The target is a YCII-related domain-containing protein from Actinomycetes.

Target sequence (residues cited without a prefix): MNHYLLIYGRREGRLLAQEEFRDGRAALRGRFAAEARYADDPDVEVVVLGSRSLEGLKKTHARYFASVQDIAASALR

Starting antibody Fv (heavy chain H: and light chain L:, each numbered sequentially): VH: QVQLQQSGPRLVRPSQTLSLTCAISGDSVTSPTETWNWIRQSPSRGLEWLGYTYYLGRWKNDYAVSVKSRITVNPDTSRNQFTLQLNSVTPEDTALYYCARPESSVYFGYWGQGTLVTVSS VL: QSALTQPASVSGSPGQSITISCTGTSSDTKRWDHVSWYQQHPDKAPKVLLYYADVRASGVSSRFSGSKSGNTASLTISGLQAEDQADYHCSSFLGRSRFVFGGGTKLTVL

Predicted starting complex, target first:
């Protein structure tokens, strides 16, 4: 089980950064650090998600990994 | 791979402005989560974080209190680099200067090669 | 003058363990969850050893370990080796991408 810290820009409509942790305690400390960094930016979402792999996480939480252009292209089919 | 390459003069006279440049490859100075930092090192003070610039919606800066009145860190997006300007230098500003980028929110994983700047008359 | 206090020097013999302290005067005790340790050999940039007080960076030997208690963080090097002779720096993340460093510790391996 890996833990993924995701930093998502709601205004940008995309993932700004990600970090992988094998230790859930380190992931939690990473979350608190990121929350402290972006404390004054309400459009930045910080989340920690568990998954066996990044590929699996992309399937279950696709909205964090799609760009605005990818979403628009998909909607036009 | 991210690499940082520094340039700038190594001798500066007191009261002048120290200017250094850090060129970035393998990343962009506009990368939204990455701060672009200057850190200096001297025998008397050790490592000292000086300040940064970064882009998230707009350019943002913050500086160490010890140099806040004299420092500016600016991006140059056309050349993919950033600069340090430190005004009104004294011999106490003699140090080895590094540019640096975080690898995590809590540590710097990418460092330039360092530039020893001597402030002397 | 540094916001984090480290001993100026420490020494040890090959095979021994040594500990380097990093003590702050900050009112924000939560920043001790975000201490990092760097090793710096002569003429080289610092290289991270530990972050979040006790998490080893990739490729760092298990001989390096970290701990914290109150407003003090500690780096322990066990099984001391000649190549461990270097300068060691602690740093603390203060939030909003601000950082402070300790004054550095010169480790001599005798």
């Amino acid at each position: 089980m890996n833990h993924y810290l995701l930093i998502y820009g709601r205004r940008e409509g995309r993932l700004l950064a990600q970090e992988e942790f094998r230790d859930g305690r380190a992931a939690l400390r990473g979350r608190f650090a990121a929350e402290a960094r972006y404390a004054d930016d309400p459009d930045v979402e910080v989340v920690v998600l568990g998954s066996r792999s990044l590929e699996g996480l992309k399937k279950t939480h696709a909205r964090y990994f799609a760009s605005v252009q990818d979403i628009a292209a998909s909607a036009l089919r | 791979q991210v690499q940082l390459q520094q340039s700038g003069p190594r001798l500066v006279r007191p009261s002048q402005t120290l200017s250094l440049t850090c060129a970035i490859s393998g990343d962009s100075v506009t990368s939204p989560t990455e701060t672009w930092n200057w850190i200096r090192q001297s025998p008397s003070r050790g490592l000292e974080w000086l300040g940064y610039t970064y882009y998230l919606g707009r350019w943002k800066n913050d500086y160490a209190v010890s140099v806040k009145s004299r420092i500016t860190v600016n991006p140059d997006t056309s050349r993919n680099q950033f600069t340090l300007q430190l005004n009104s230098v004294t011999p106490e500003d003699t140090a080895l200067y590094y540019c640096a980028r975080p690898e995590s929110s809590v540590y710097f994983g990418y460092w330039g090669q360092g530039t020893l700047v001597t402030v002397s008359s | 003058q540094s916001a984090l206090t480290q001993p100026a020097s420490v020494s040890g013999s090959p095979g021994q363990s040594i500990t380097i302290s990093c003590t702050g005067t900050s009112s924000d005790t939560k920043r001790w969850d975000h201490v990092s340790w760097y090793q710096q050999h002569p003429d080289k940039a610092p290289k991270v050893l530990l972050y979040y007080a006790d998490v080893r960076a990739s490729g760092v030997s298990s001989r390096f370990s970290g701990s914290k208690s109150g407003n003090t963080a500690s780096l322990t090097i066990s099984g001391l080796q000649a190549e461990d002779q270097a300068d060691y720096h602690c740093s603390s993340f203060l939030g909003r991408s601000r950082f402070v460093f300790g004054g550095g510790t010169k480790l001599t391996v005798l």

All structures and binding effects described here are computed predictions that only experiments could confirm.

The first design puts phenylalanine in place of H:Tyr54, a CDR-H2 residue that only grazes the target's Arg37. By the model, it is about as likely to bind as its parent, the starting Fv. The phenylalanine makes no lasting contact with the target, so the tyrosine hydroxyl appears to contribute little in this setting. An edit is carried forward only when it improves on the parent, so the tyrosine stays.

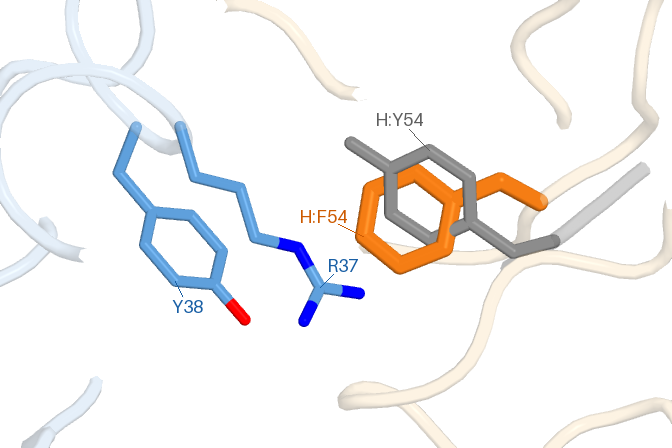
Phenylalanine (orange) in place of H:Tyr54 (gray), with the target's Arg37 and Tyr38 in blue. Here and below, any dashes link polar atoms that lie close in one sampled model; the text counts only contacts that most of the models share.

In CDR-L3, L:Phe93 rests against Ala33 and Arg37 on a target helix. Tryptophan in place of L:Phe93 leaves the predicted chance of binding much the same, and the parent is kept. The larger ring touches Arg37 alone, and the pose shifts: L:Tyr52 gains a hydrogen bond to Glu19, while heavy-chain contacts with Leu16, Ala17 and Tyr38 are lost. These gains and losses may roughly cancel.

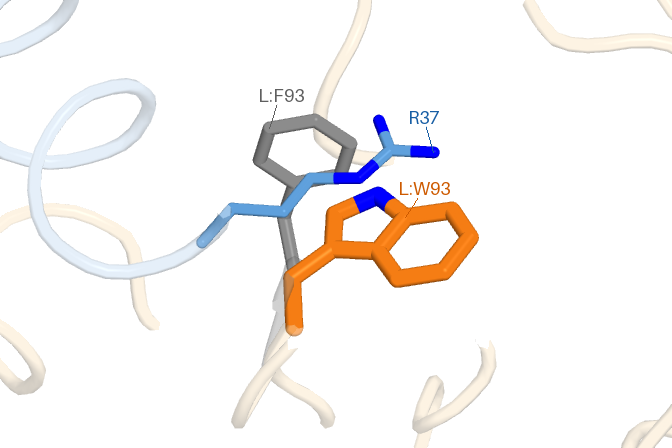
Tryptophan in place of L:Phe93 beside Arg37, with the parent laid onto the new pose.

The next design has glycine in place of L:Arg96, whose side chain lies against Asp40 in a target loop and forms a salt bridge with it. The model finds it less likely to bind, so the arginine remains. No reliable pose emerges. Glycine has no side chain to pair with the carboxylate, and the lost charge attraction is a plausible cause.

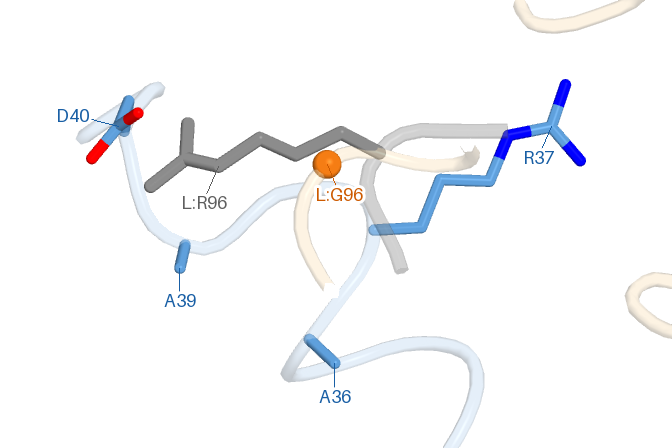
Glycine in place of L:Arg96, shown with Ala36, Arg37, Ala39 and Asp40.

H:Thr33 of CDR-H1 touches Leu16 and Ala17, and its backbone hydrogen bonds to Arg37. With isoleucine in place of H:Thr33, binding is modelled as neither more nor less likely, and the parent stands. Isoleucine keeps Leu16 and reaches Tyr38, but gives up Ala17 and the hydrogen bond, which looks like an even trade.

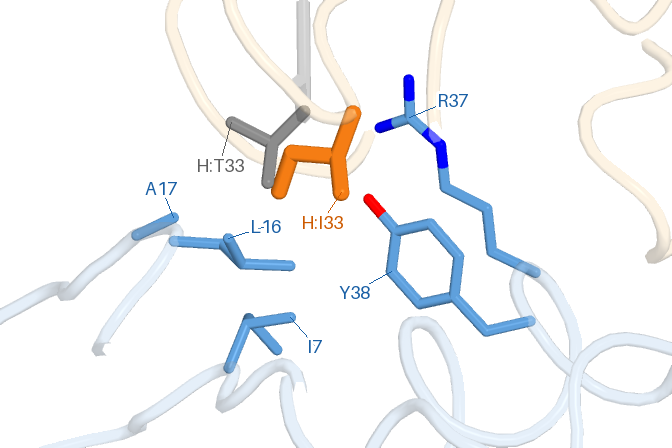
Isoleucine in place of H:Thr33, among Leu16, Ala17, Arg37 and Tyr38.

Another design tries aspartate in place of L:Tyr52. This CDR-L2 tyrosine covers Phe21, Arg29 and Gly30, where a target strand meets a helix, and its backbone hydrogen bonds to Arg29. Binding becomes less likely, by the model, and the edit is dropped. The complex cannot be placed with confidence. A carboxylate might seem a good partner for Arg29, but it probably cannot replace the broad surface of an aromatic ring.

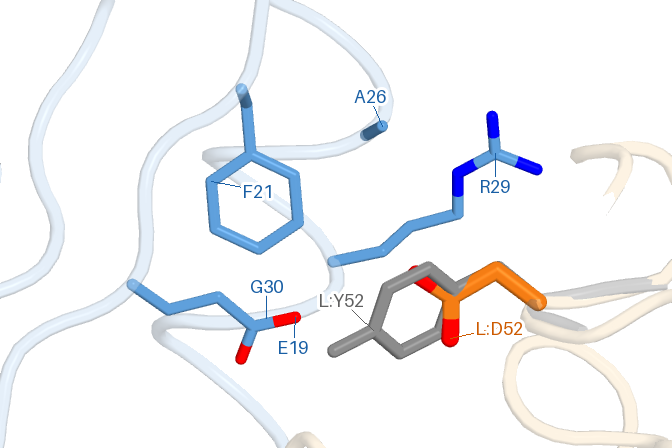
Aspartate in place of L:Tyr52, laid onto the parent's pose near Phe21, Arg29 and Gly30.

Valine in place of H:Thr33 returns to the residue that meets Leu16, Ala17 and Arg37. The predicted likelihood of binding is essentially unchanged, so threonine is retained. Valine contacts Leu16 and Tyr38 and preserves the backbone hydrogen bond to Arg37. It has nearly the shape of threonine, with a methyl for the hydroxyl, which suggests that the hydroxyl is dispensable.

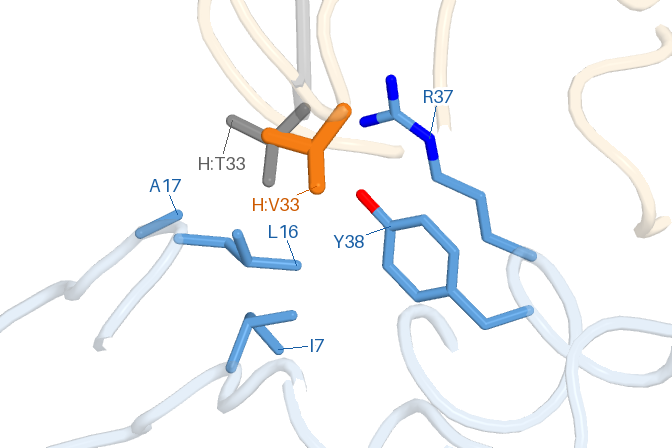
Valine in place of H:Thr33, with Leu16, Ala17, Arg37 and Tyr38 nearby.

In CDR-L3, L:Ser97 makes a hydrogen bond to Arg37. A design with glycine in place of L:Ser97 is more likely to bind, by the model, and becomes the parent. The glycine hardly reaches Arg37, but H:Tyr54 now lies against that arginine and hydrogen bonds to it. Removing the serine side chain may let Arg37 settle against the heavy chain, so giving up one contact can make room for a better arrangement.

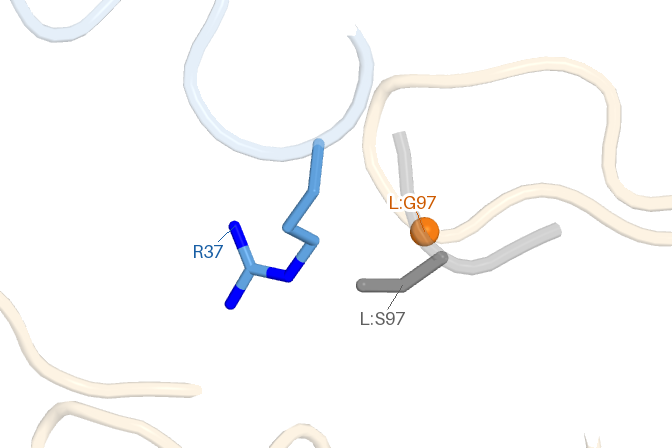
Glycine in place of L:Ser97, next to the target's Arg37.

On this parent comes isoleucine in place of H:Leu56, a CDR-H2 residue in contact with Tyr38. The model rates the design far less likely to bind, and leucine stays. With no dependable pose, contacts cannot explain the result. The two residues are isomers, so one possibility is that isoleucine's branch next to the backbone fits this loop poorly.

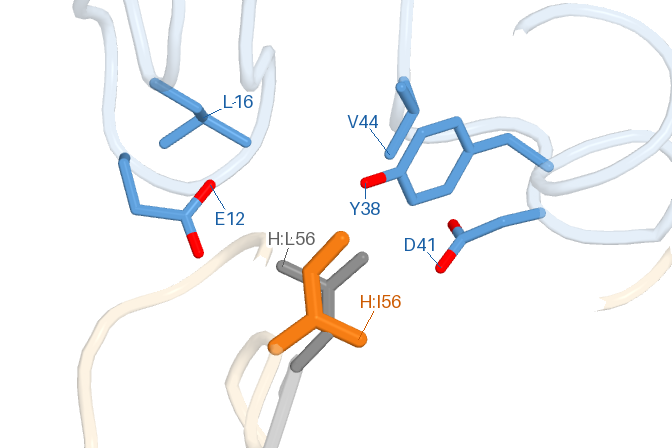
Isoleucine in place of H:Leu56, shown with Glu12, Leu16, Tyr38, Asp41 and Val44.

L:His34 in CDR-L1 sits against Ala33. Leucine in place of L:His34 makes binding more likely in the prediction, and it joins L:Gly97 in the parent. The leucine touches both Phe32 and Ala33, and L:Lys30 also comes to rest on Phe32. This part of the helix is nonpolar, so a hydrophobic side chain probably suits it better than a polar imidazole.

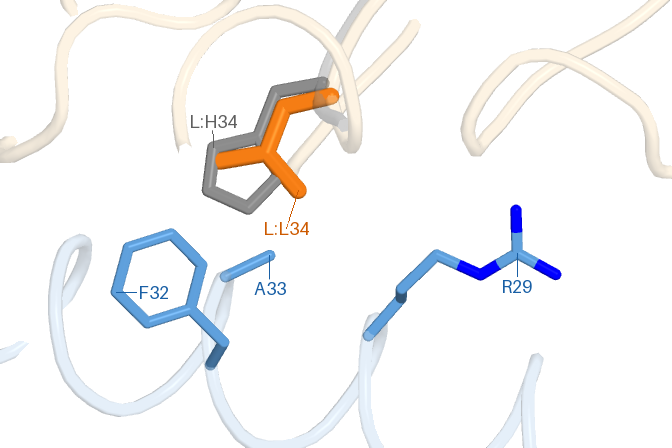
Leucine in place of L:His34, facing Arg29, Phe32 and Ala33.

The next edit is methionine in place of H:Thr33, which still contacts Leu16 and Ala17. This design is far less likely to bind, by the model, and is set aside. Its pose is uncertain. Threonine, valine and isoleucine, which fare alike in the starting Fv, all branch at the beta carbon. The position may need that compact shape and have little room for a long, flexible chain.

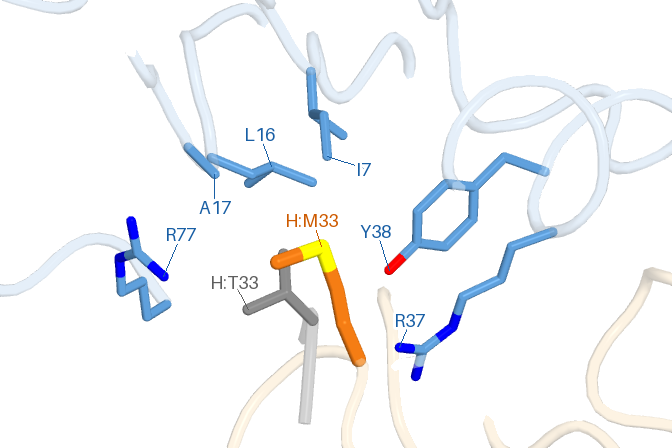
Methionine in place of H:Thr33, with target residues including Leu16, Ala17, Arg37 and Tyr38.

Glutamine in place of L:Phe93 exchanges the ring lying on Ala33 and Arg37 for a polar amide. The modelled chance of binding falls, and the parent keeps phenylalanine. Glutamine hydrogen bonds to the backbone of Ala33 but loses the packing. Since tryptophan is tolerated here and still covers Arg37, an aromatic face against that arginine seems to be what matters.

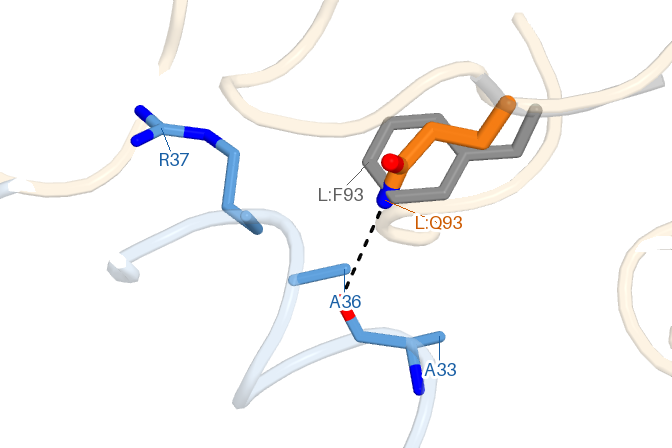
Glutamine in place of L:Phe93, beside Ala33, Ala36 and Arg37.

In the current parent, H:Leu56 touches Tyr38 and Asp41. Serine in place of H:Leu56 gives a design about equally likely to bind, by the model, so the parent does not change. The serine hydrogen bonds to Asp41, H:Pro32 reaches Glu12, and H:Thr33 moves from Leu16 to Tyr38. H:Tyr54 meets Asp41 but loses its hold on Arg37, a cost that may offset the new contacts.

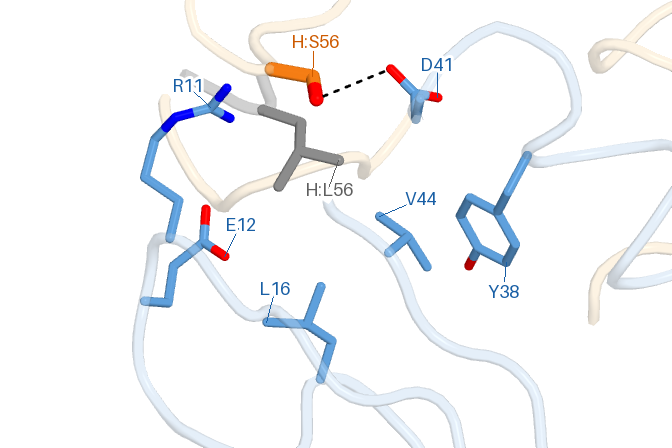
Serine in place of H:Leu56, with target residues including Glu12, Leu16, Tyr38 and Asp41.

A further design places tryptophan in place of H:Pro32, the CDR-H1 residue that leans on Leu16 in a target strand. Binding is predicted to be far less likely, and proline is kept. The model settles on no trustworthy pose. The bulky indole may crowd the strand, or the loop may depend on proline's rigidity; this edit cannot separate the two.

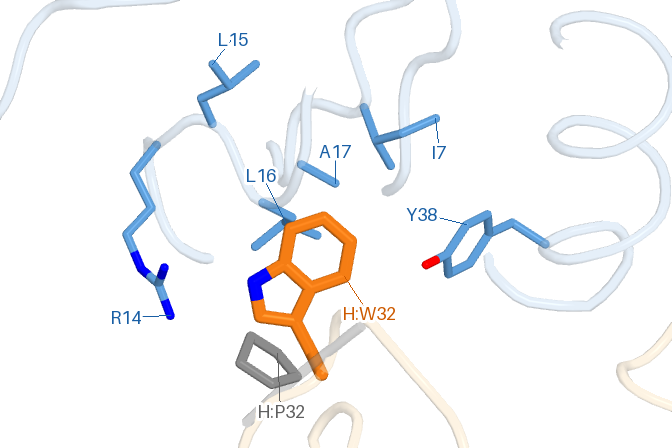
Tryptophan in place of H:Pro32, laid onto the parent's pose near Arg14, Leu15, Leu16 and Ala17.

H:Thr35, also in CDR-H1, makes only glancing contact with Arg37. With glutamate in place of H:Thr35, the design is less likely to bind, by the model, and is not carried forward. Glutamate does form a salt bridge with Arg37, while L:Arg96 gains contact with Arg37 and L:Leu34 with Arg29. However, H:Tyr54 lets go of Arg37, and L:Arg96 loses a backbone hydrogen bond with Ala36. The new charge pair apparently does not repay what it displaces.

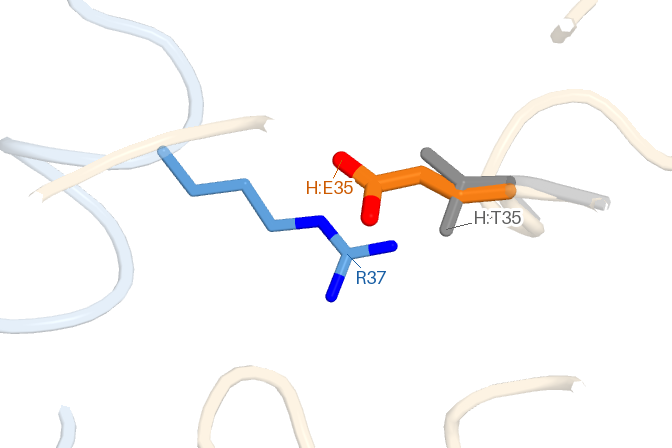
Glutamate in place of H:Thr35, alongside the target's Arg37.

Arginine in place of L:Tyr52 revisits the ring that spans Phe21, Arg29 and Gly30. The model judges this design far less likely to bind, so tyrosine remains. No well-defined pose is found. Repulsion from Arg29 may contribute, but aspartate also does poorly here, so the shared problem is more likely the exchange of a flat ring for a charged group.

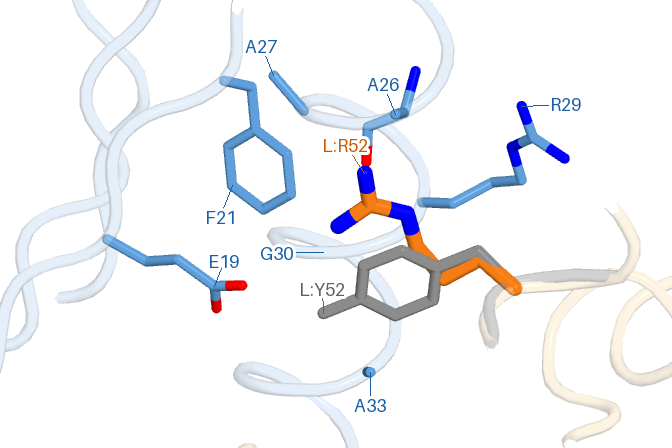
Arginine in place of L:Tyr52, laid onto the parent's pose near Glu19, Phe21, Arg29 and Gly30.

L:Arg96 pairs with Asp40 through its side chain and with the backbone of Ala36 through its own backbone. Histidine in place of L:Arg96 lowers the predicted likelihood of binding, and the parent stands. Histidine keeps the backbone bond and hydrogen bonds to Asp40, but the salt bridge and packing are gone. Together with the glycine result, this suggests that Asp40 is best met by a long, positively charged side chain.

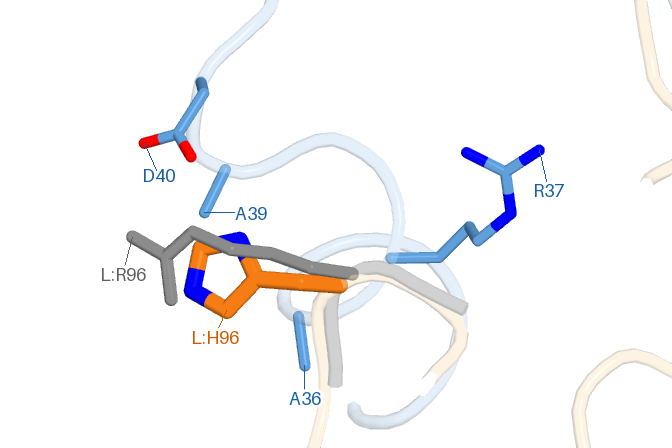
Histidine in place of L:Arg96, shown with Ala36, Arg37, Ala39 and Asp40.

In CDR-H3, the next design has isoleucine in place of H:Ser105, which only brushes Arg37. It is more likely to bind, by the model, and becomes the parent, with L:Gly97 and L:Leu34 retained. Isoleucine lies across Ala33, Ala34 and Arg37, and L:Asp33 gains a salt bridge with Arg29. The small alanines probably leave a shallow nonpolar space on the helix that isoleucine fills and serine cannot.

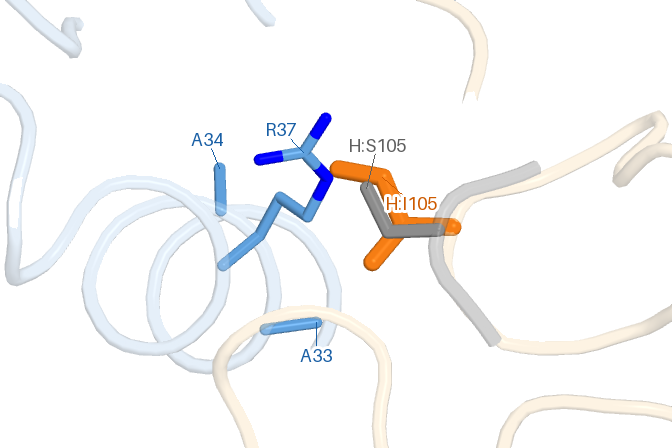
Isoleucine in place of H:Ser105, facing Ala33, Ala34 and Arg37.

Serine in place of H:Leu56 is now tried on this parent, where the leucine touches only Asp41. The model finds the design more likely to bind, and the edit is kept. Serine hydrogen bonds to Asp41, H:Tyr54 rests against the same aspartate, H:Pro32 reaches Glu12, and H:Lys60 hydrogen bonds to the backbone of Asp40, although H:Thr33 leaves Leu16. A hydroxyl plausibly suits the acidic loop better than a hydrocarbon does. The same edit is neutral without H:Ile105, so its value depends on context, perhaps because here H:Tyr54 stays in contact with Arg37.

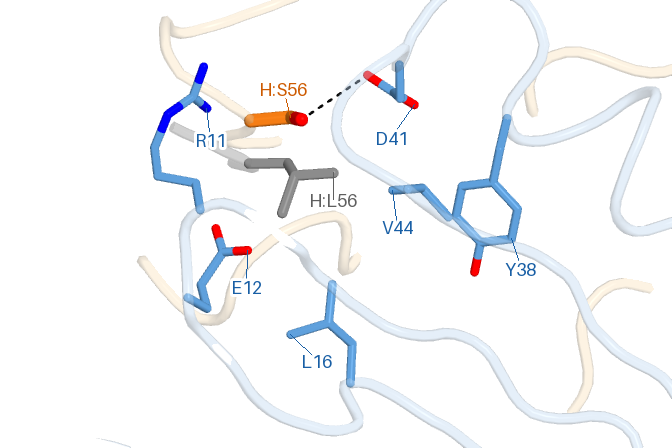
Serine in place of H:Leu56, near Arg11, Glu12, Tyr38 and Asp41.

That design is the best of the series and, by the model, far more likely to bind than the starting Fv. It combines H:Ser56, H:Ile105, L:Leu34 and L:Gly97, and its interface is predicted with confidence.

Final sequence: VH: QVQLQQSGPRLVRPSQTLSLTCAISGDSVTSPTETWNWIRQSPSRGLEWLGYTYYSGRWKNDYAVSVKSRITVNPDTSRNQFTLQLNSVTPEDTALYYCARPESIVYFGYWGQGTLVTVSS VL: QSALTQPASVSGSPGQSITISCTGTSSDTKRWDLVSWYQQHPDKAPKVLLYYADVRASGVSSRFSGSKSGNTASLTISGLQAEDQADYHCSSFLGRGRFVFGGGTKLTVL

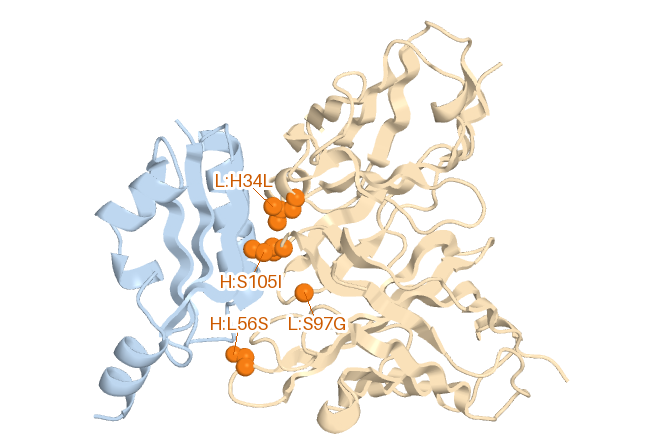
The whole final complex, with the target in pale blue, the binder in pale orange and the side chains that differ from the start as orange spheres.

Against this target, the predictions favor nonpolar and aromatic cover along the helix from Arg29 to Tyr38. That means leucine at L:34 over Phe32 and Ala33, isoleucine at H:105 over Ala33, Ala34 and Arg37, and an aromatic ring at L:93 against Arg37. Tyrosine at L:52 links the helix to Glu19 and Phe21 on the neighboring strand. Glycine is preferred to serine at L:97, apparently because it lets Arg37 meet H:Tyr54.

Around this core, the model favors polar partners for the target's charges: arginine at L:96 for Asp40 and, once H:Ile105 is present, serine at H:56 for Asp41. H:Lys60 and L:Asp54 form salt bridges with Asp41 and Arg29 respectively, though no edit tests them. CDR-H1 does best with compact residues, namely proline at H:32 and a beta-branched side chain at H:33.

The predictions disfavor bulky or long side chains at H:32 and H:33, isoleucine at H:56, a charge of either sign at L:52, and loss of the ring at L:93 or the charge at L:96. They also disfavor glutamate at H:35, where an added salt bridge to Arg37 comes at the expense of contacts already in place.